Student: The target is a GAF domain-containing protein from Pontibacter, possibly just one domain of it. Its site is mostly helices and loops, and the binder is a 67-residue, two-helix minibinder.

Target: MKVNNCTLTANYNFSAELIFLIHSFVILATVQKMEYRFIHHWQYEPGEEENRILDEAIALIAAKRSDSFLTSLAAFISEKTKAKYILIGLLTEDAQKAHSCTFLCENRELTNISYSLKGTPCDDVVTQRFCYFPVNVANSFPTDIELMELGIQSYLGSLLLSDAGEPIGLISLMDEKPLENAAFAEHLILVLSPAIEEELIRLRANATLQTIA

Starting design: GPTDAEIEASLLRHLNMHTYYDLLDAQAEHESDGGFTDEEYAARVAELEAINAHATSVIRAHFARRR

Predicted starting complex, target first:
Amino acid sequence: MKVNNCTLTANYNFSAELIFLIHSFVILATVQKMEYRFIHHWQYEPGEEENRILDEAIALIAAKRSDSFLTSLAAFISEKTKAKYILIGLLTEDAQKAHSCTFLCENRELTNISYSLKGTPCDDVVTQRFCYFPVNVANSFPTDIELMELGIQSYLGSLLLSDAGEPIGLISLMDEKPLENAAFAEHLILVLSPAIEEELIRLRANATLQTIA
Amino acid sequence: GPTDAEIEASLLRHLNMHTYYDLLDAQAEHESDGGFTDEEYAARVAELEAINAHATSVIRAHFARRR
């Protein structure tokens, strides 16, 4: 096996025009082969309101955690991104199924679900680690009946990792319209992901202990 | 709870871990049948490194502002 440890200290002096062209090329190539890709606006700078939101996120991370911590994080993400649905779940070891640990619609808790990833955008999250379908996500996943039944047009998903870098879960944001600021949603998920991953690891350990008995 | 310094370090480690695995995925796509051409691979690596550098800058600026 050939694994390159890439150094992350490289300095890149890219113009905005070149950066935009690179991102546009990646999107075009992805659309032709995959039904998703996110233009990461990596020159995106949080504005004043977004910096306040990020301060609130840090306060949540720093606060004493309760049994409702994961749901509180999901509700915060839903409120600040305006995504109608938030799902945070654990993956099975083979990454073929997911079990939601929190599932919200407009900040109301839905019954948690267990489902096969096959034919869902969550399967692409496992293989691609992050994906965003701004519109028409059901067209790419015709066997995922819930996308059509719920009228879901947009899907943003991120893979969640263990301390060792292994896939342990995912977070999905879904809505009936494109997300208003997907670049900010991605950054907010980045900020909250370590706390989400810590909680998922804790929940998985508790579930394992209960099934051993 | 964790301090700002501990949270910032955790975020940067987390960002770097995700970038590292994205780079490994890009390499595997480059080595696979029907995967990335040399040009697509180089573009993807440049993109991932630029995203990492920018996100690092945004994270550090945010925590510097909080001090």

How are replacements compared?

Tutor: Each variant is set against the working design, the best so far. All structures and effects on binding are computed, not measured.

Student: In helix 1, binder His14 lies against target Ser193 and Pro194 and hydrogen-bonds to Glu197. What does H14Q do?

Tutor: Predicted affinity decreases. Glutamine keeps Pro194 and the Glu197 bond but loses Ser193, and the binder sits differently. The ring's packing probably matters.

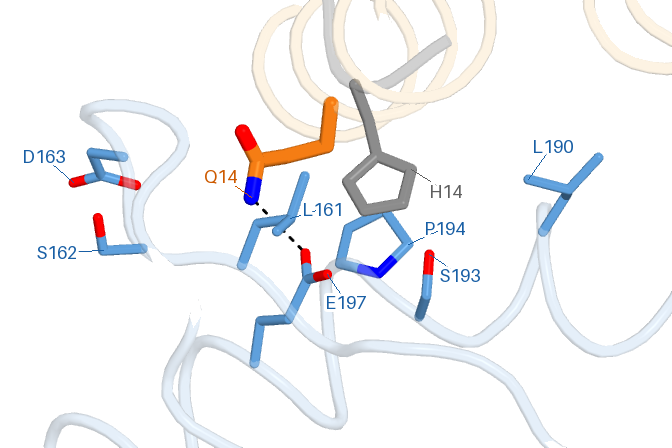
H14Q near target Ser193, Pro194 and Glu197, with the old side chain gray, the new one orange and target residues blue. Throughout, dashed lines are the polar contacts of just the one model drawn; only those that persist from model to model count as bonds in the text.

Student: In helix 2, binder Phe63 rests on target Ile58. What about F63L?

Tutor: It is predicted to bind far worse. Leucine still reaches Ile58, but the binder shifts, trading contacts elsewhere. A smaller side chain may seat the helix less well.

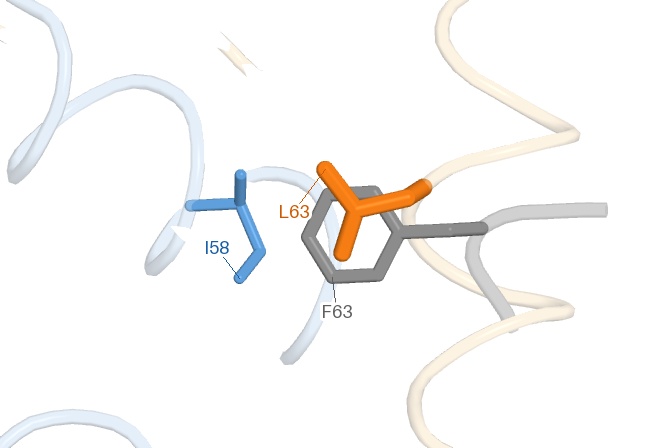
F63L beside target Ile58.

Student: Binder His62 touches target Leu54 and Ile58 and hydrogen-bonds to Asp55. And H62Y?

Tutor: Predicted affinity decreases sharply. Tyrosine keeps those contacts and adds bonds to the Leu54 and Asp55 backbones, yet binder His54 loses its bond to target Tyr44. Fitting the larger ring may displace the helix.

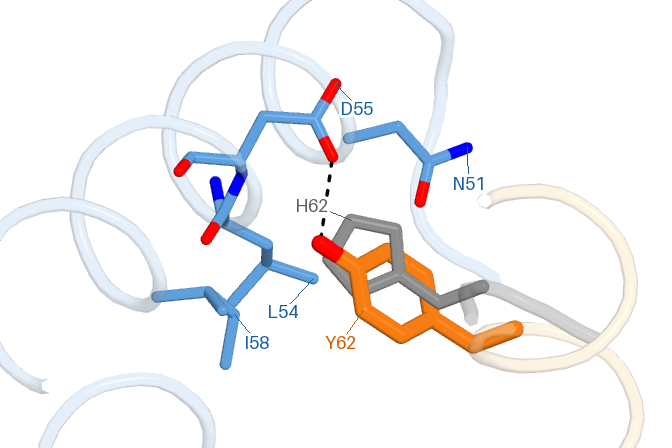
H62Y with target Leu54, Asp55 and Ile58.

Student: Binder Arg65 only grazes target Asn51. How does R65E fare?

Tutor: It is predicted to be very harmful. Glutamate finds no lasting partner, and the pose moves. Negative charge near target Asp55 may be unfavorable.

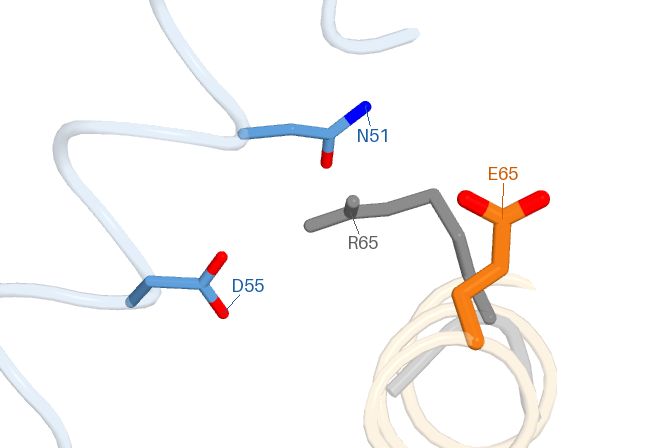
R65E near target Asn51 and Asp55.

Student: Binder His54 hydrogen-bonds to the backbones of target Trp42 and Tyr44, and lies against Trp42, Gln43 and Glu45. What follows from H54F?

Tutor: A large decrease in predicted affinity. Phenylalanine contacts Tyr44 and Glu45, but its ring cannot make those hydrogen bonds, which is the likely cost.

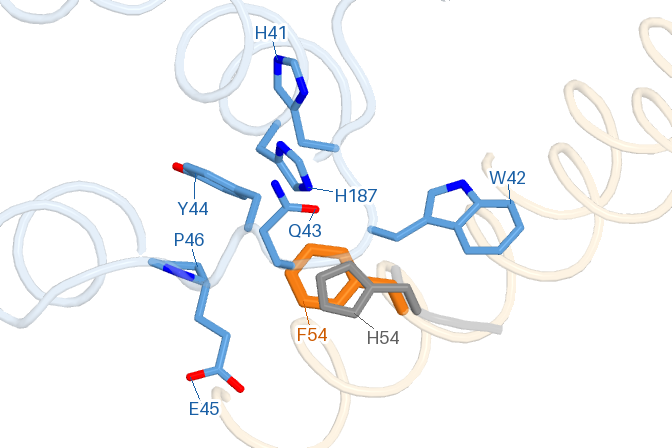
H54F with target Trp42, Gln43, Tyr44 and Glu45.

Student: Back at binder Phe63, on target Ile58, what about F63I?

Tutor: The variant is predicted to bind worse. Isoleucine also meets Ile58, while helix 1 loses contacts around target Leu161 and Ala164. Hydrophobicity alone seems no substitute for the ring.

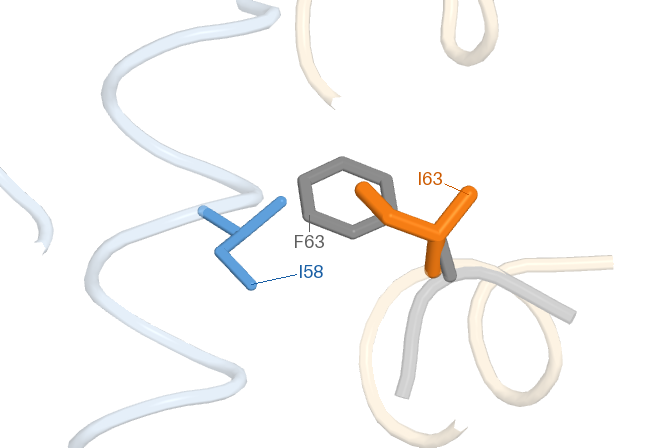
F63I beside target Ile58, with the old binder overlaid on the new pose.

Student: Binder Ser10, in helix 1, just brushes target Pro194. What does S10Y do?

Tutor: It is predicted to be harmful. Tyrosine lies against Pro194, but the binder adopts another pose, perhaps to accommodate the bulky ring.

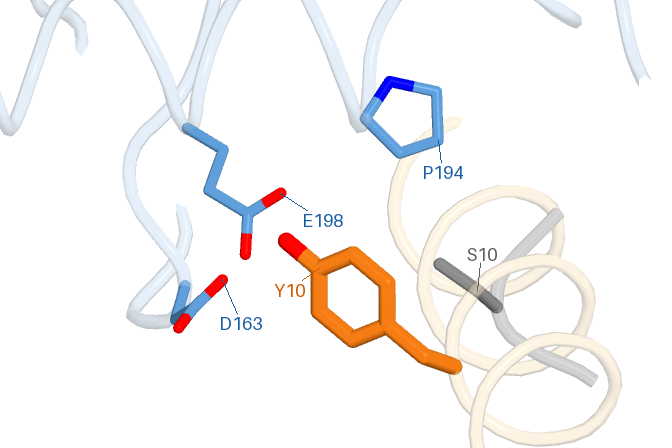
S10Y near target Asp163, Pro194 and Glu198.

Student: And F63P, replacing the binder ring that meets target Ile58?

Tutor: Predicted affinity decreases greatly, and no reliable pose emerges. Proline removes the ring and probably disrupts helix 2.

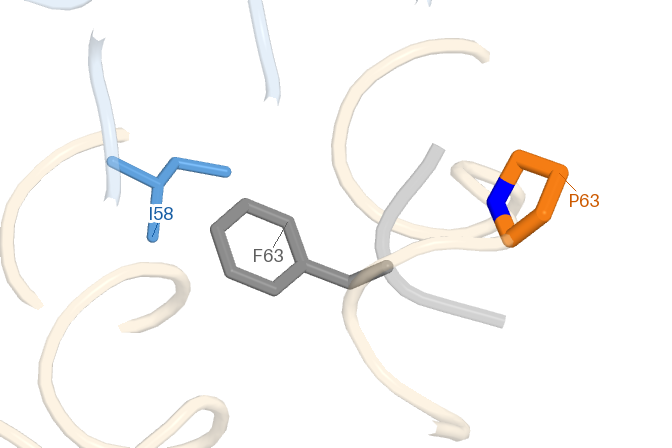
F63P beside target Ile58, with the variant overlaid on the earlier pose.

Student: What about H54T, where the binder's histidine bonds to the target backbone?

Tutor: It is predicted to bind much worse. Threonine scarcely reaches target Trp42, and the binder shifts. Though polar, it appears too short to make those bonds.

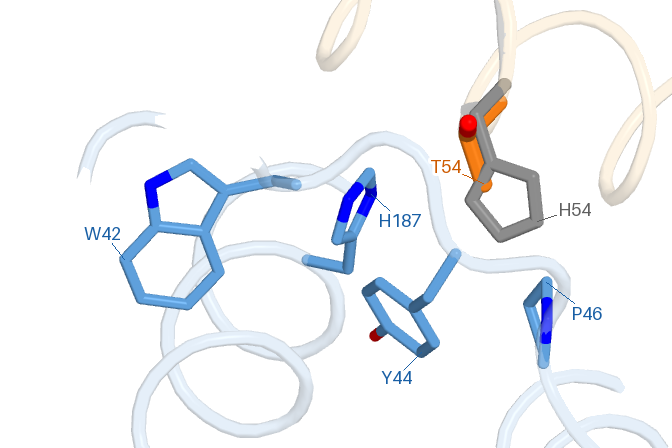
H54T near target Trp42 and Tyr44, with the old binder overlaid on the new pose.

Student: H54R replaces that same partner of target Trp42 and Tyr44. What happens?

Tutor: Predicted affinity is about unchanged, so histidine stays. Arginine keeps the Tyr44 backbone bond, touches target His41 and Trp42, and forms a salt bridge with Glu45. A hydrogen-bond donor with enough reach seems to be the requirement.

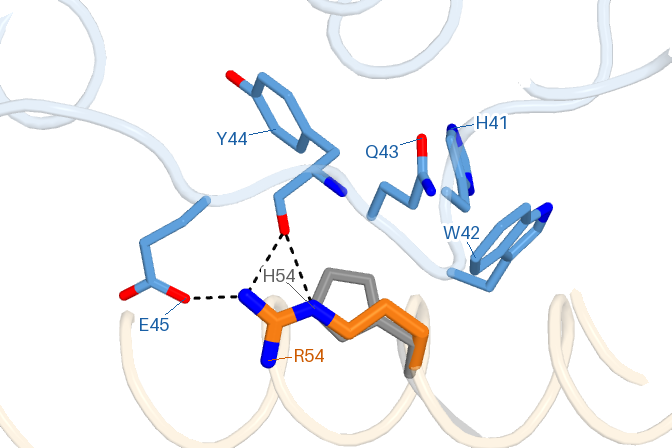
H54R with target His41, Trp42, Tyr44 and Glu45.

Student: How about F63S, at the binder's contact with target Ile58?

Tutor: The replacement is predicted to be very harmful, and the binder cannot be placed with confidence. Small, polar serine presumably offers Ile58 little cover.

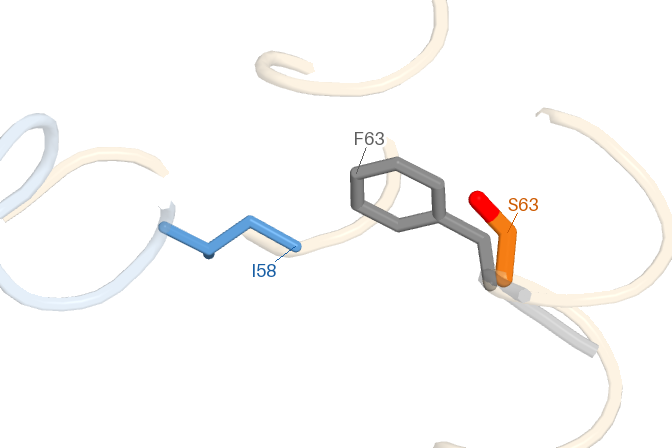
F63S beside target Ile58, with the variant overlaid on the earlier pose.

Student: Binder Asp25, in helix 1, makes a salt bridge with target Arg129. What does D25P do?

Tutor: Predicted affinity decreases. The pose changes, and proline only skims target Gln128. Both the lost charge pair and helix strain could contribute.

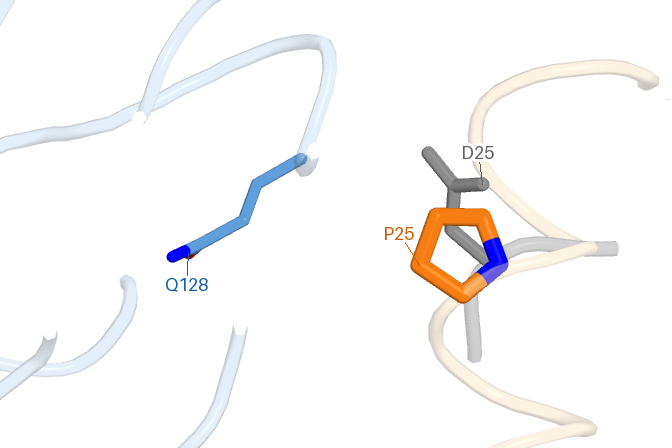
D25P near target Gln128, with the old binder overlaid on the new pose.

Student: Binder Tyr21 hydrogen-bonds to the backbone of target Ala164 and touches Gly165. What about Y21L?

Tutor: It is predicted to bind better and becomes the working design. Leucine lies against target Arg129 and bonds to it through its own backbone, while binder Met17 moves from target Leu161 to Gly165. The smaller side chain may let helix 1 settle more favorably.

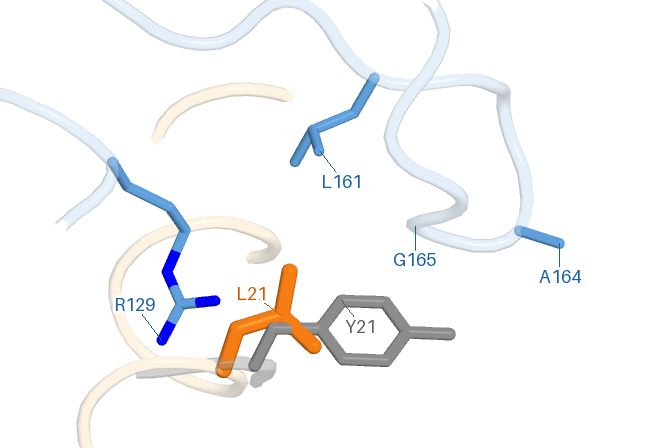
Y21L with target Arg129, Ala164 and Gly165.

Student: With Leu21 in place, what does S10L do at the binder's glancing contact with target Pro194?

Tutor: It is predicted to be harmless, but offers no clear gain, so serine stays. Leucine rests on Pro194, a contact possibly offset by those lost elsewhere, with target Ile61 and Lys2.

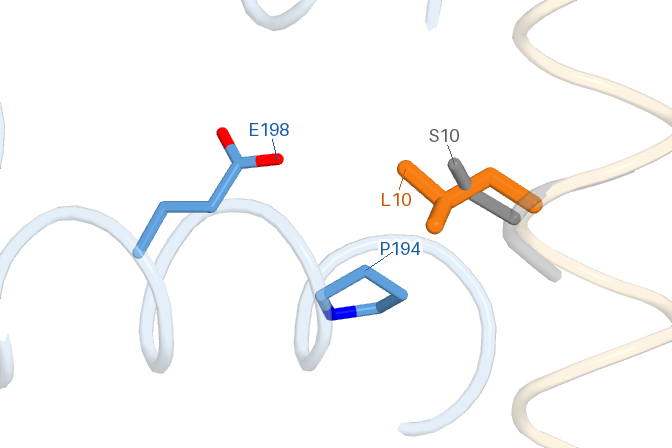
S10L near target Pro194 and Glu198.

Student: Binder Leu11 sits against target Val191 and Pro194. And L11I?

Tutor: Predicted affinity increases, and the replacement joins Y21L in the working design. Isoleucine contacts target Leu190 and Val191, binder Ser10 now meets Pro194, and binder Arg13 bonds to the backbone of target Asp163. Branching nearer the backbone may fit this hydrophobic patch better.

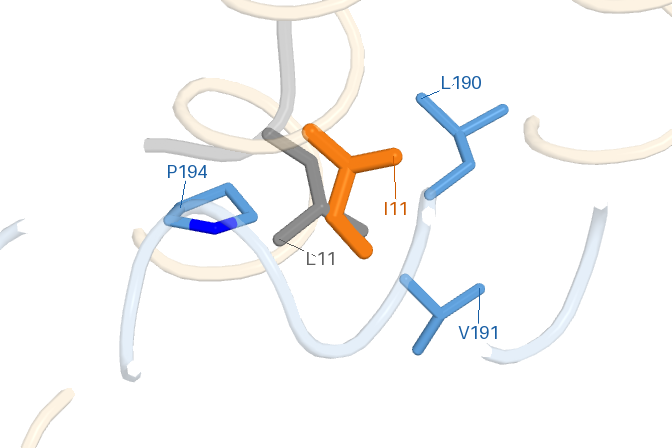
L11I with target Leu190, Val191 and Pro194.

Student: Binder Ile51, in helix 2, touches target Phe38 and Trp42. What does I51W do?

Tutor: Predicted affinity holds roughly level, so isoleucine stays. Tryptophan keeps Trp42 and exchanges Phe38 for target His40. Contacts elsewhere come and go, perhaps cancelling out.

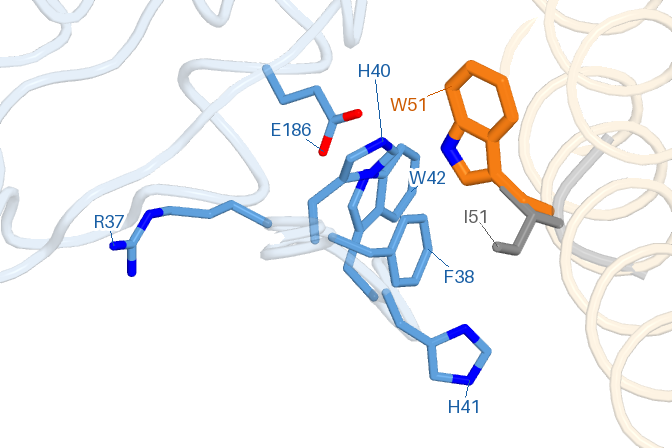
I51W with target Phe38, His40 and Trp42.

Student: Binder Ala55 hardly reaches target His41. What about A55T?

Tutor: It is predicted to bind about as well and is not carried forward. Threonine only grazes target His187 and Leu190, probably too lightly to matter.

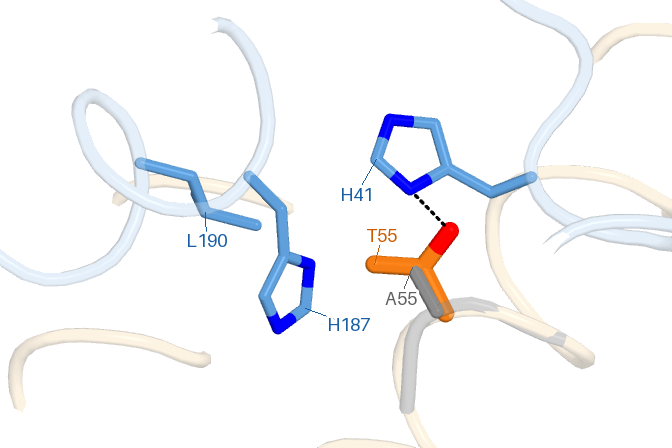
A55T near target His41, His187 and Leu190.

Student: Which design is best overall?

Tutor: The one carrying Y21L and L11I. It is predicted to bind far better than the start, with a confidently modelled interface.

Its sequence: GPTDAEIEASILRHLNMHTYLDLLDAQAEHESDGGFTDEEYAARVAELEAINAHATSVIRAHFARRR

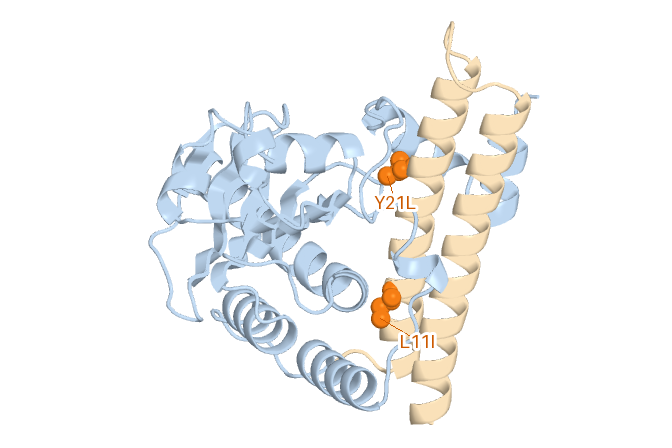
The whole final complex, with the target pale blue, the binder pale orange, and the Y21L and L11I side chains as orange spheres.

Student: What does this target want from a binder?

Tutor: Along helix 1, the predictions favor isoleucine at 11 against target Leu190 and Val191, histidine at 14 by Ser193 and Glu197, and leucine at 21 with aspartate at 25 around Arg129. Along helix 2, they favor histidine or arginine at 54 to reach the target's Tyr44 backbone, histidine at 62 by Asp55, phenylalanine at 63 on Ile58, and arginine over glutamate at 65. Binder positions 51 and 55 tolerate the replacements tried. The predictions argue against proline at 25 or 63, tyrosine at 10 or 62, smaller side chains at 63, and anything at 54 that gives up the backbone bond.